Substitutions in a minibinder against a bacterial cyclic nucleotide-binding domain-containing protein

Target sequence: MAERIPHEPLLNVEKIRPIMDRISLFGGLSDLQLHSVFPLLKSVRYRAGETIFKQGDRPSYIYIVVSGKVRLAFDLQQHPLSETEFAPGASFGETSVIGIQAHCASTIAVEDTELAAMSREALMSIFAADKELFGLLTLNIAREASRRLHRADALLVEYARSQPCHLSSAAS

Starting binder sequence, which served as the initial reference: MSYEELIEEIASLREEARELGEEDAEETLRFLEAALEAIVSQLGDDDEETLEEIFEIFARFLSRIREYLRARRRARRS

In silico complex, binder last:
Amino acid sequence: MAERIPHEPLLNVEKIRPIMDRISLFGGLSDLQLHSVFPLLKSVRYRAGETIFKQGDRPSYIYIVVSGKVRLAFDLQQHPLSETEFAPGASFGETSVIGIQAHCASTIAVEDTELAAMSREALMSIFAADKELFGLLTLNIAREASRRLHRADALLVEYARSQPCHLSSAAS
Amino acid sequence: MSYEELIEEIASLREEARELGEEDAEETLRFLEAALEAIVSQLGDDDEETLEEIFEIFARFLSRIREYLRARRRARRS
Repeated sequence: MAERIPHEPLLNVEKIRPIMDRISLFGGLSDLQLHSVFPLLKSVRYRAGETIFKQGDRPSYIYIVVSGKVRLAFDLQQHPLSETEFAPGASFGETSVIGIQAHCASTIAVEDTELAAMSREALMSIFAADKELFGLLTLNIAREASRRLHRADALLVEYARSQPCHLSSAAS
Repeated sequence: MSYEELIEEIASLREEARELGEEDAEETLRFLEAALEAIVSQLGDDDEETLEEIFEIFARFLSRIREYLRARRRARRS
């Protein structure tokens, strides 16, 4: 089923207000700047067990969890590299904006979940209209993406260290 | 990396992506350049730690793109 438009308008902050302090993408934005962002967000809903995007897809959006919970699912579930779950206020899908073509994981709704979605096109429209807002948003996105990379790298190192006779990479 | 070094690296990688026909990489690099410019333009002297953090983050993004493009170039030669 294609994305559905919610009954509540995105400019209605009552839906997001309880989690506003948790949304790292909105860190440092003024009320006026937030009002500029809300019209660019689309609401979409998933039932428990539904896949938001699969490994190999081209994710089209950065998502913010409004309610519910989302989990990363990896092909190598025999030794979990990350069991990252995204609770209300968390974002995911940053690779659709700043990443390379690496489609290494799927995302699955753990329970009935509502997401706010923002496309790269919507972000670029902000650049033309409000460079300061664009800079703040992309700073927040970059920090989140970096945190994800550090966690993934740490899990890979821990896995390599636990292997018998494993050869560590030569460091200079 | 300095801001100038990051901008130069982005320009170099964009040229390489264009030569290889890697449109997604080229578009991503354009976005990263715009983002870096916008972030730096709004940070001041009191934000030196944040600037260093951002430069390291972007250097890592560029390193991953460089690795991707080098792999694509090798595959194209075979």

All structures and binding effects described here were predicted by computation, and none was measured.

Introducing E37R into the binder's second helix gave looser predicted binding, and the reference was kept. Glu37 had only grazed target Lys131, and Arg37 made no stable contact, although binder Asp24 now packed against target Arg58. A positive charge near the lysine may have been unfavorable.

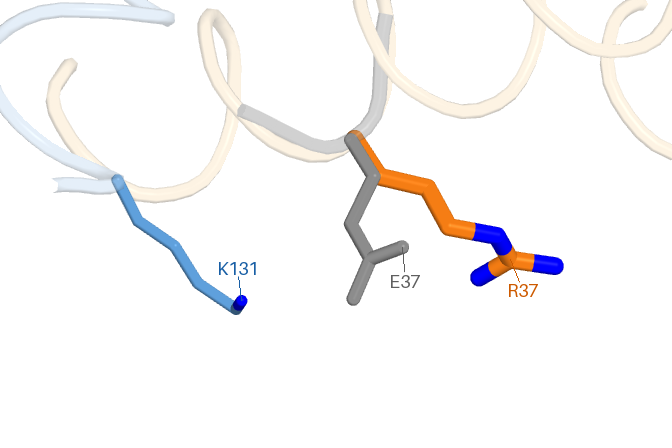
E37R beside target Lys131, with the old side chain in gray, the new one in orange and target residues in blue. Dashes in these pictures mark polar contacts in a single prediction; the description keeps to bonds found in a majority of the models.

Carrying F31E and I65M, the binder was predicted to bind far less readily. Phe31, in the second helix, had filled a largely hydrophobic pocket formed by target Val97, Ile98, Arg120, Leu123, Met124, Phe134 and Thr138, while Ile65, in the third, had rested on target Ile100. The mutant could not be placed reliably on the target. Burying a carboxylate was the likelier problem, although the two substitutions were not separated.

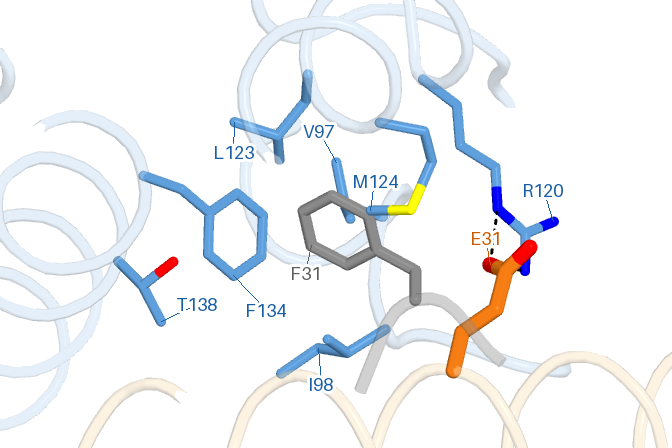
F31E among target Val97, Ile98, Arg120, Leu123, Met124, Phe134 and Thr138.

The affinity of the A34P/A35R mutant was estimated to be far below that of the reference. Binder Ala34 had lain against target Phe127 and Phe134, and Ala35 against Thr138. No dependable binding mode emerged. Proline may have disrupted the second helix, and arginine may have been too large for the space beside Thr138.

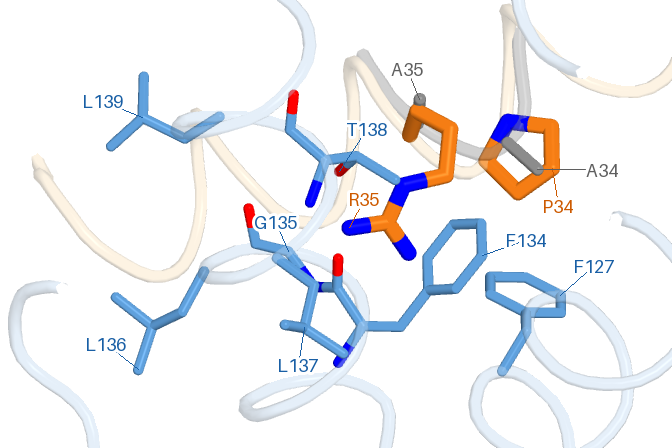
A34P and A35R, overlaid on the reference pose, near target Phe127, Phe134 and Thr138.

For L32Y with A38Y, predicted affinity worsened greatly. Binder Leu32 had contacted target Ile98, and Ala38 had contacted Phe134, but the mutant's position on the target was uncertain. Either tyrosine could have crowded this closely fitting face of the second helix.

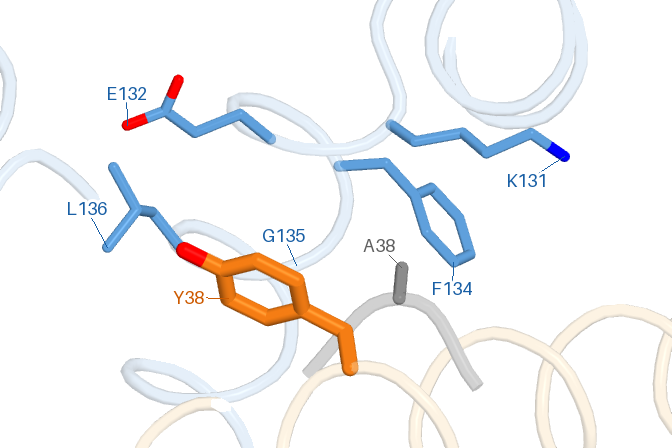
A38Y near target Lys131, Glu132, Phe134, Gly135 and Leu136.

With D24E and R64D, computed binding came out stronger, and this mutant became the reference. Asp24, early in the second helix, had only brushed target Arg58. The longer Glu24 packed against target Arg58 and Ile100 and formed salt bridges with Arg58 and Arg120. In the third helix, Arg64 had contacted target Leu149 and paired with Asp153, whereas Asp64 made a backbone hydrogen bond to target Gln101. Binder Arg60 took over the Leu149 contact, and Ile57 lost its contact with target Arg143. Glutamate's extra reach plausibly helped, but neither substitution was tested alone.

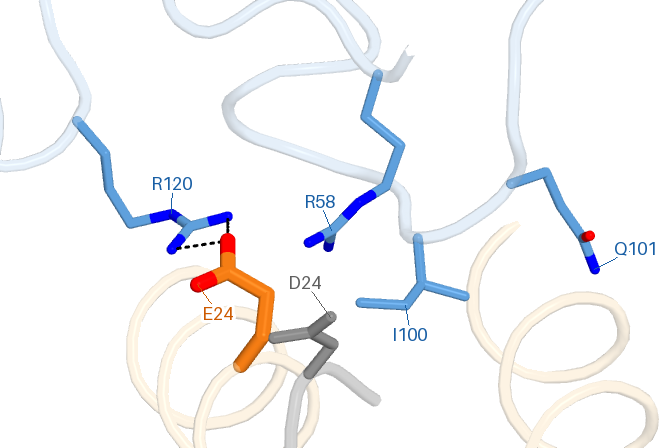
D24E with target Arg58, Ile100, Gln101 and Arg120.

Set against the new reference, the E24Q/L32S mutant was predicted to be a much weaker binder. Neutral Gln24 made a hydrogen bond to target Arg58 but lacked both salt bridges and the Ile100 contact. Ser32 scarcely reached target Ile98, which leucine had packed against, and binder Asp64 lost its bond to target Gln101. Both the lost charge and the lost hydrophobic surface could have contributed.

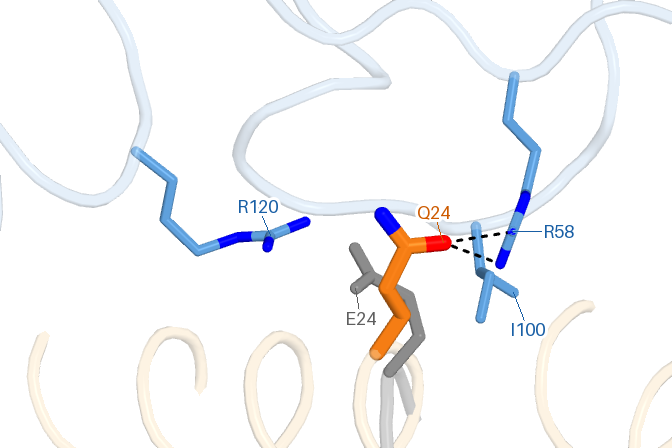
E24Q with target Arg58, Ile100 and Arg120.

Introducing F31Y and A34G led to much looser predicted binding. Tyr31 retained only target Met124 and Phe134 from the pocket that phenylalanine had filled. Ala34 had contacted target Met124, Phe127 and Phe134, while Gly34 merely skimmed Phe127. Binder Thr28 shifted from target Ile98 and Gly99 to Ile100, and Ala38 left Phe134. The hydroxyl may have suited the pocket poorly, and glycine may have cost both packing and helix stability.

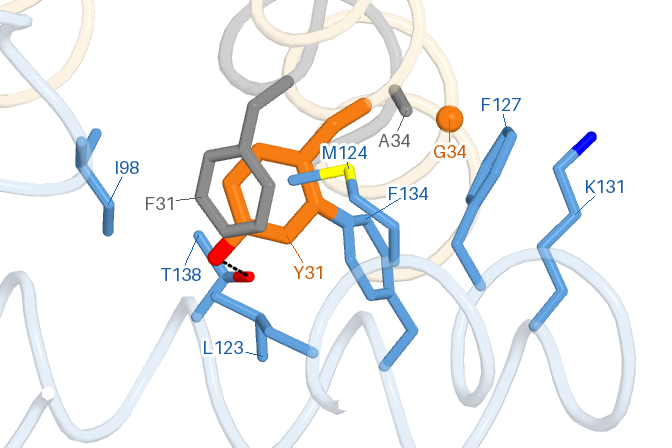
F31Y and A34G near target Ile98, Leu123, Met124, Phe127, Phe134 and Thr138.

With F61L in its third helix, the binder was expected to bind less readily. Phe61 had spanned target Ile98 and Ala145, but Leu61 reached only Ile98, suggesting that the larger ring filled this gap better. Elsewhere, binder Leu43 gained a contact with target Leu139, and Gln42 lost its hydrogen bond to the backbone of target Glu132.

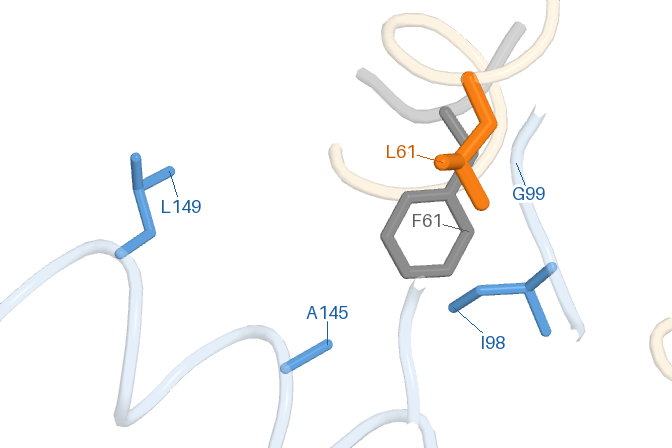
F61L with target Ile98, Gly99, Ala145 and Leu149.

The affinity of the F58Y mutant was estimated to be lower than that of the reference. Both rings, set in the third helix, made only marginal contact with target Ala142, and binder Ala25 gained packing against target Ile100. The contacts did not explain the decline.

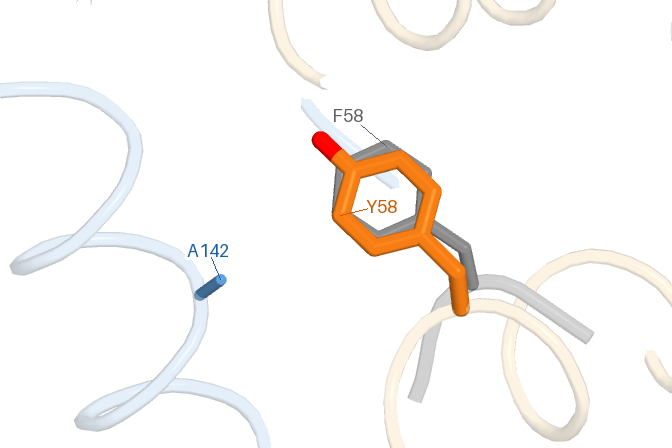
F58Y beside target Ala142.

For E37Q with R60E, predicted affinity was roughly maintained, and the reference was kept. Gln37 lost the faint contacts of Glu37 with target Phe127 and Lys131. Arg60 had packed on target Leu149 and paired with Asp153, whereas Glu60 formed a hydrogen bond to His150. Binder Ala25 and Ile57 gained contacts with target Ile100 and Arg143, respectively, while Asp64 lost its bond to Gln101. The Asp153 salt bridge thus appeared replaceable.

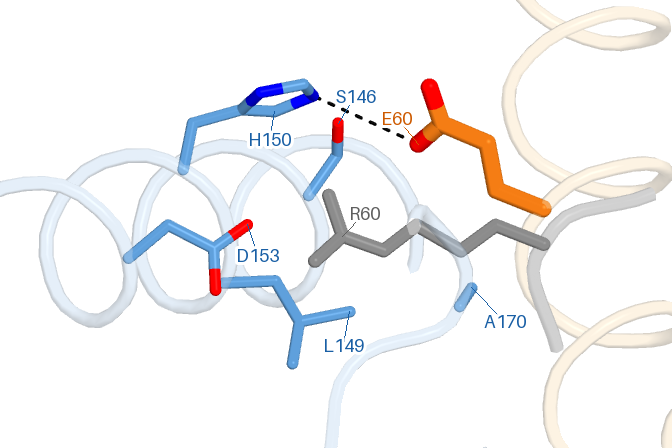
R60E near target Ser146, Leu149, His150 and Asp153.

With A25L and F61I, computed binding came out far weaker. Binder Ala25 had lightly touched target Ile100, and Leu25 was similarly marginal against Gln101. Ile61, like leucine earlier, kept target Ile98 but missed Ala145. Binder Thr28, Gln42 and Asp64 also lost contacts with target Ile98, Glu132 and Gln101, respectively. Losing the ring probably contributed, though added bulk at position 25 may also have disturbed the fit.

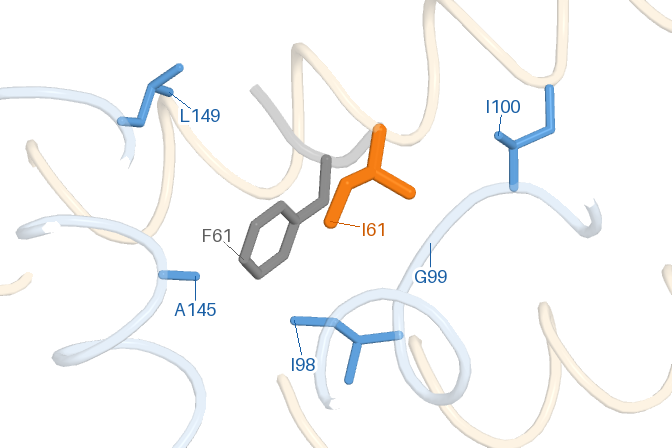
F61I with target Ile98, Gly99, Ile100, Ala145 and Leu149.

The A35S/F61L mutant was predicted to be a weaker binder than the reference. Ser35 packed against target Thr138 just as alanine had. Leu61 again fell short of target Ala145, and binder Asp64 lost its bond to target Gln101. The outcome resembled that of F61L alone, so the serine seemed to change little.

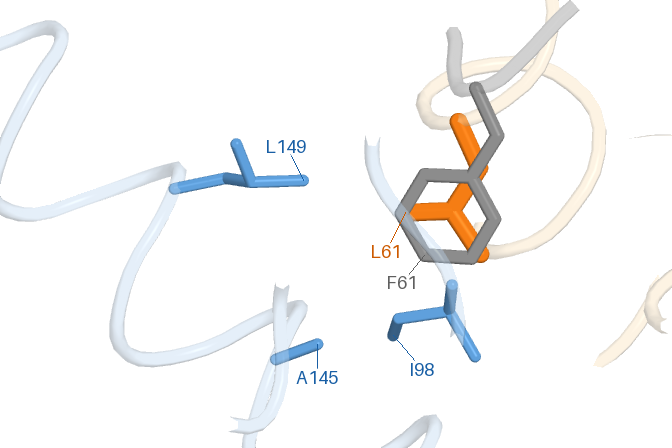
F61L with target Ile98, Ala145 and Leu149.

Introducing E67Q gave tighter predicted binding, and this mutant became the reference. Neither side chain, late in the third helix, made a stable contact with the target, and the only gain was binder Ala25 packing against target Ile100. Removing a negative charge may have acted indirectly, but the contacts offered no clear reason.

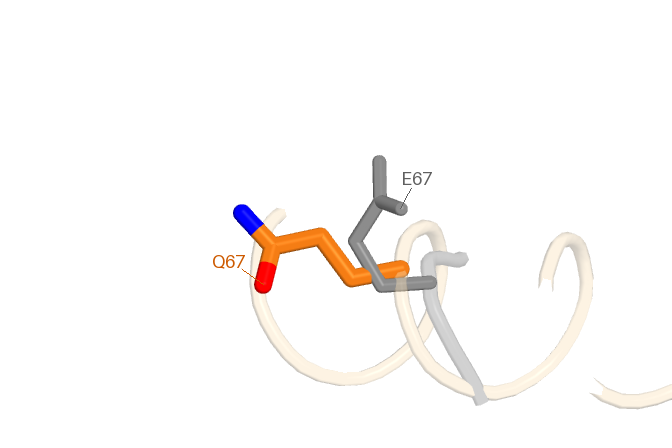
E67Q, with no target residue close enough to be drawn.

Carrying Q42V and F61L, the binder was predicted to bind about as readily as the reference, which was kept. Val42, late in the second helix, gave up the hydrogen bond to the target Glu132 backbone but still packed on Glu132 and Gly135 and added Leu136. Leu61 again missed target Ala145. Binder Phe31 gained a contact with target Ile98, and Ala25 lost its own with Ile100. Because F61L had lowered predicted affinity in the previous reference, valine may have offset that cost here.

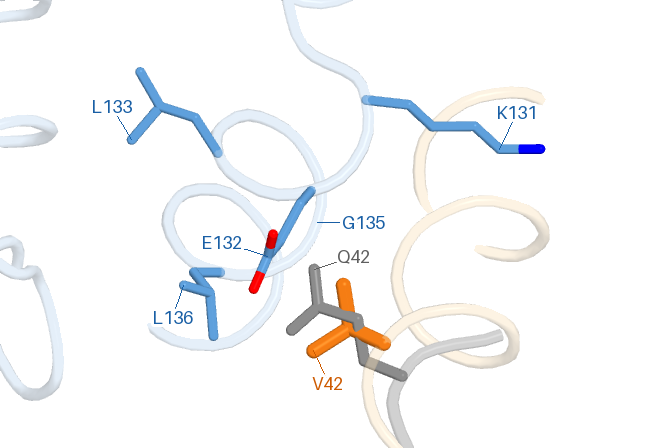
Q42V near target Lys131, Glu132, Leu133, Gly135 and Leu136.

The affinity of the A34L/Q42V mutant was estimated to be higher than that of the reference, and both substitutions were retained. Leu34 contacted target Met124, Phe127 and Phe134, as alanine had, presumably covering this hydrophobic patch more fully. Val42 again exchanged a hydrogen bond for packing against target Leu136. Binder Glu24 and Leu43 gained contacts with target Ile100 and Leu139, respectively, and Glu53 formed a hydrogen bond to target Ser146. The share of each substitution was not resolved.

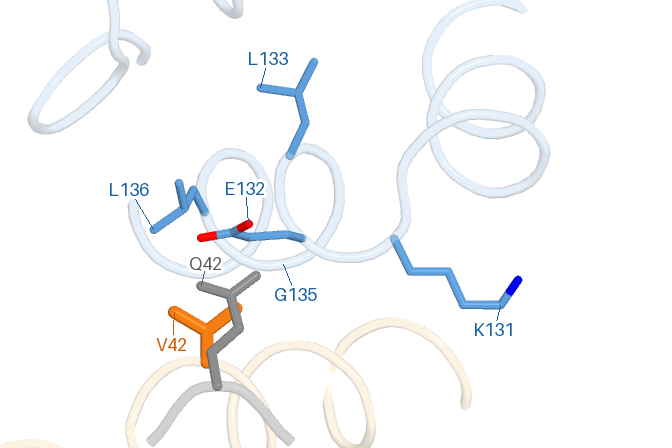
Q42V with target Glu132, Gly135 and Leu136.

This last mutant was the best overall. It carried D24E, A34L, Q42V, R64D and E67Q, had a confidently modelled interface, and was predicted to bind far better than the starting design.

Final binder sequence: MSYEELIEEIASLREEARELGEEEAEETLRFLELALEAIVSVLGDDDEETLEEIFEIFARFLSDIRQYLRARRRARRS

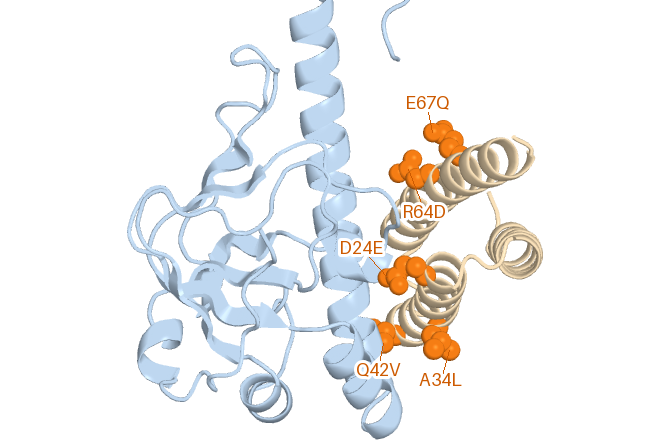
The final complex, with the target in pale blue, the binder in pale orange and side chains differing from the start as orange spheres.

Overall, the predictions favored a hydrophobic face on the binder's second and third helices. Phe31 filled the pocket around target Leu123, Met124 and Phe134, and Phe61 bridged target Ile98 and Ala145. Around them, the favored side chains were leucine at binder positions 32 and 34, valine at 42, and small residues at 35 and 38. Binder Ile39, Leu43 and Ile54 covered target Leu139, although they were never varied. At the rim, binder Glu24 and Glu27 paired with target Arg120, and Glu53 with Arg143, while the pairing of binder Arg60 with target Asp153 seemed optional. Binder Asp64 and Gln67 were also retained, for less certain reasons.

The predictions argued against Arg37, Tyr58 and aliphatic replacements for Phe61 in the binder. On the evidence of double mutants only, they also disfavored charge or a hydroxyl at position 31, proline or glycine at 34, bulky residues at 25, 35 or 38, serine or tyrosine at 32, and loss of the negative charge at 24.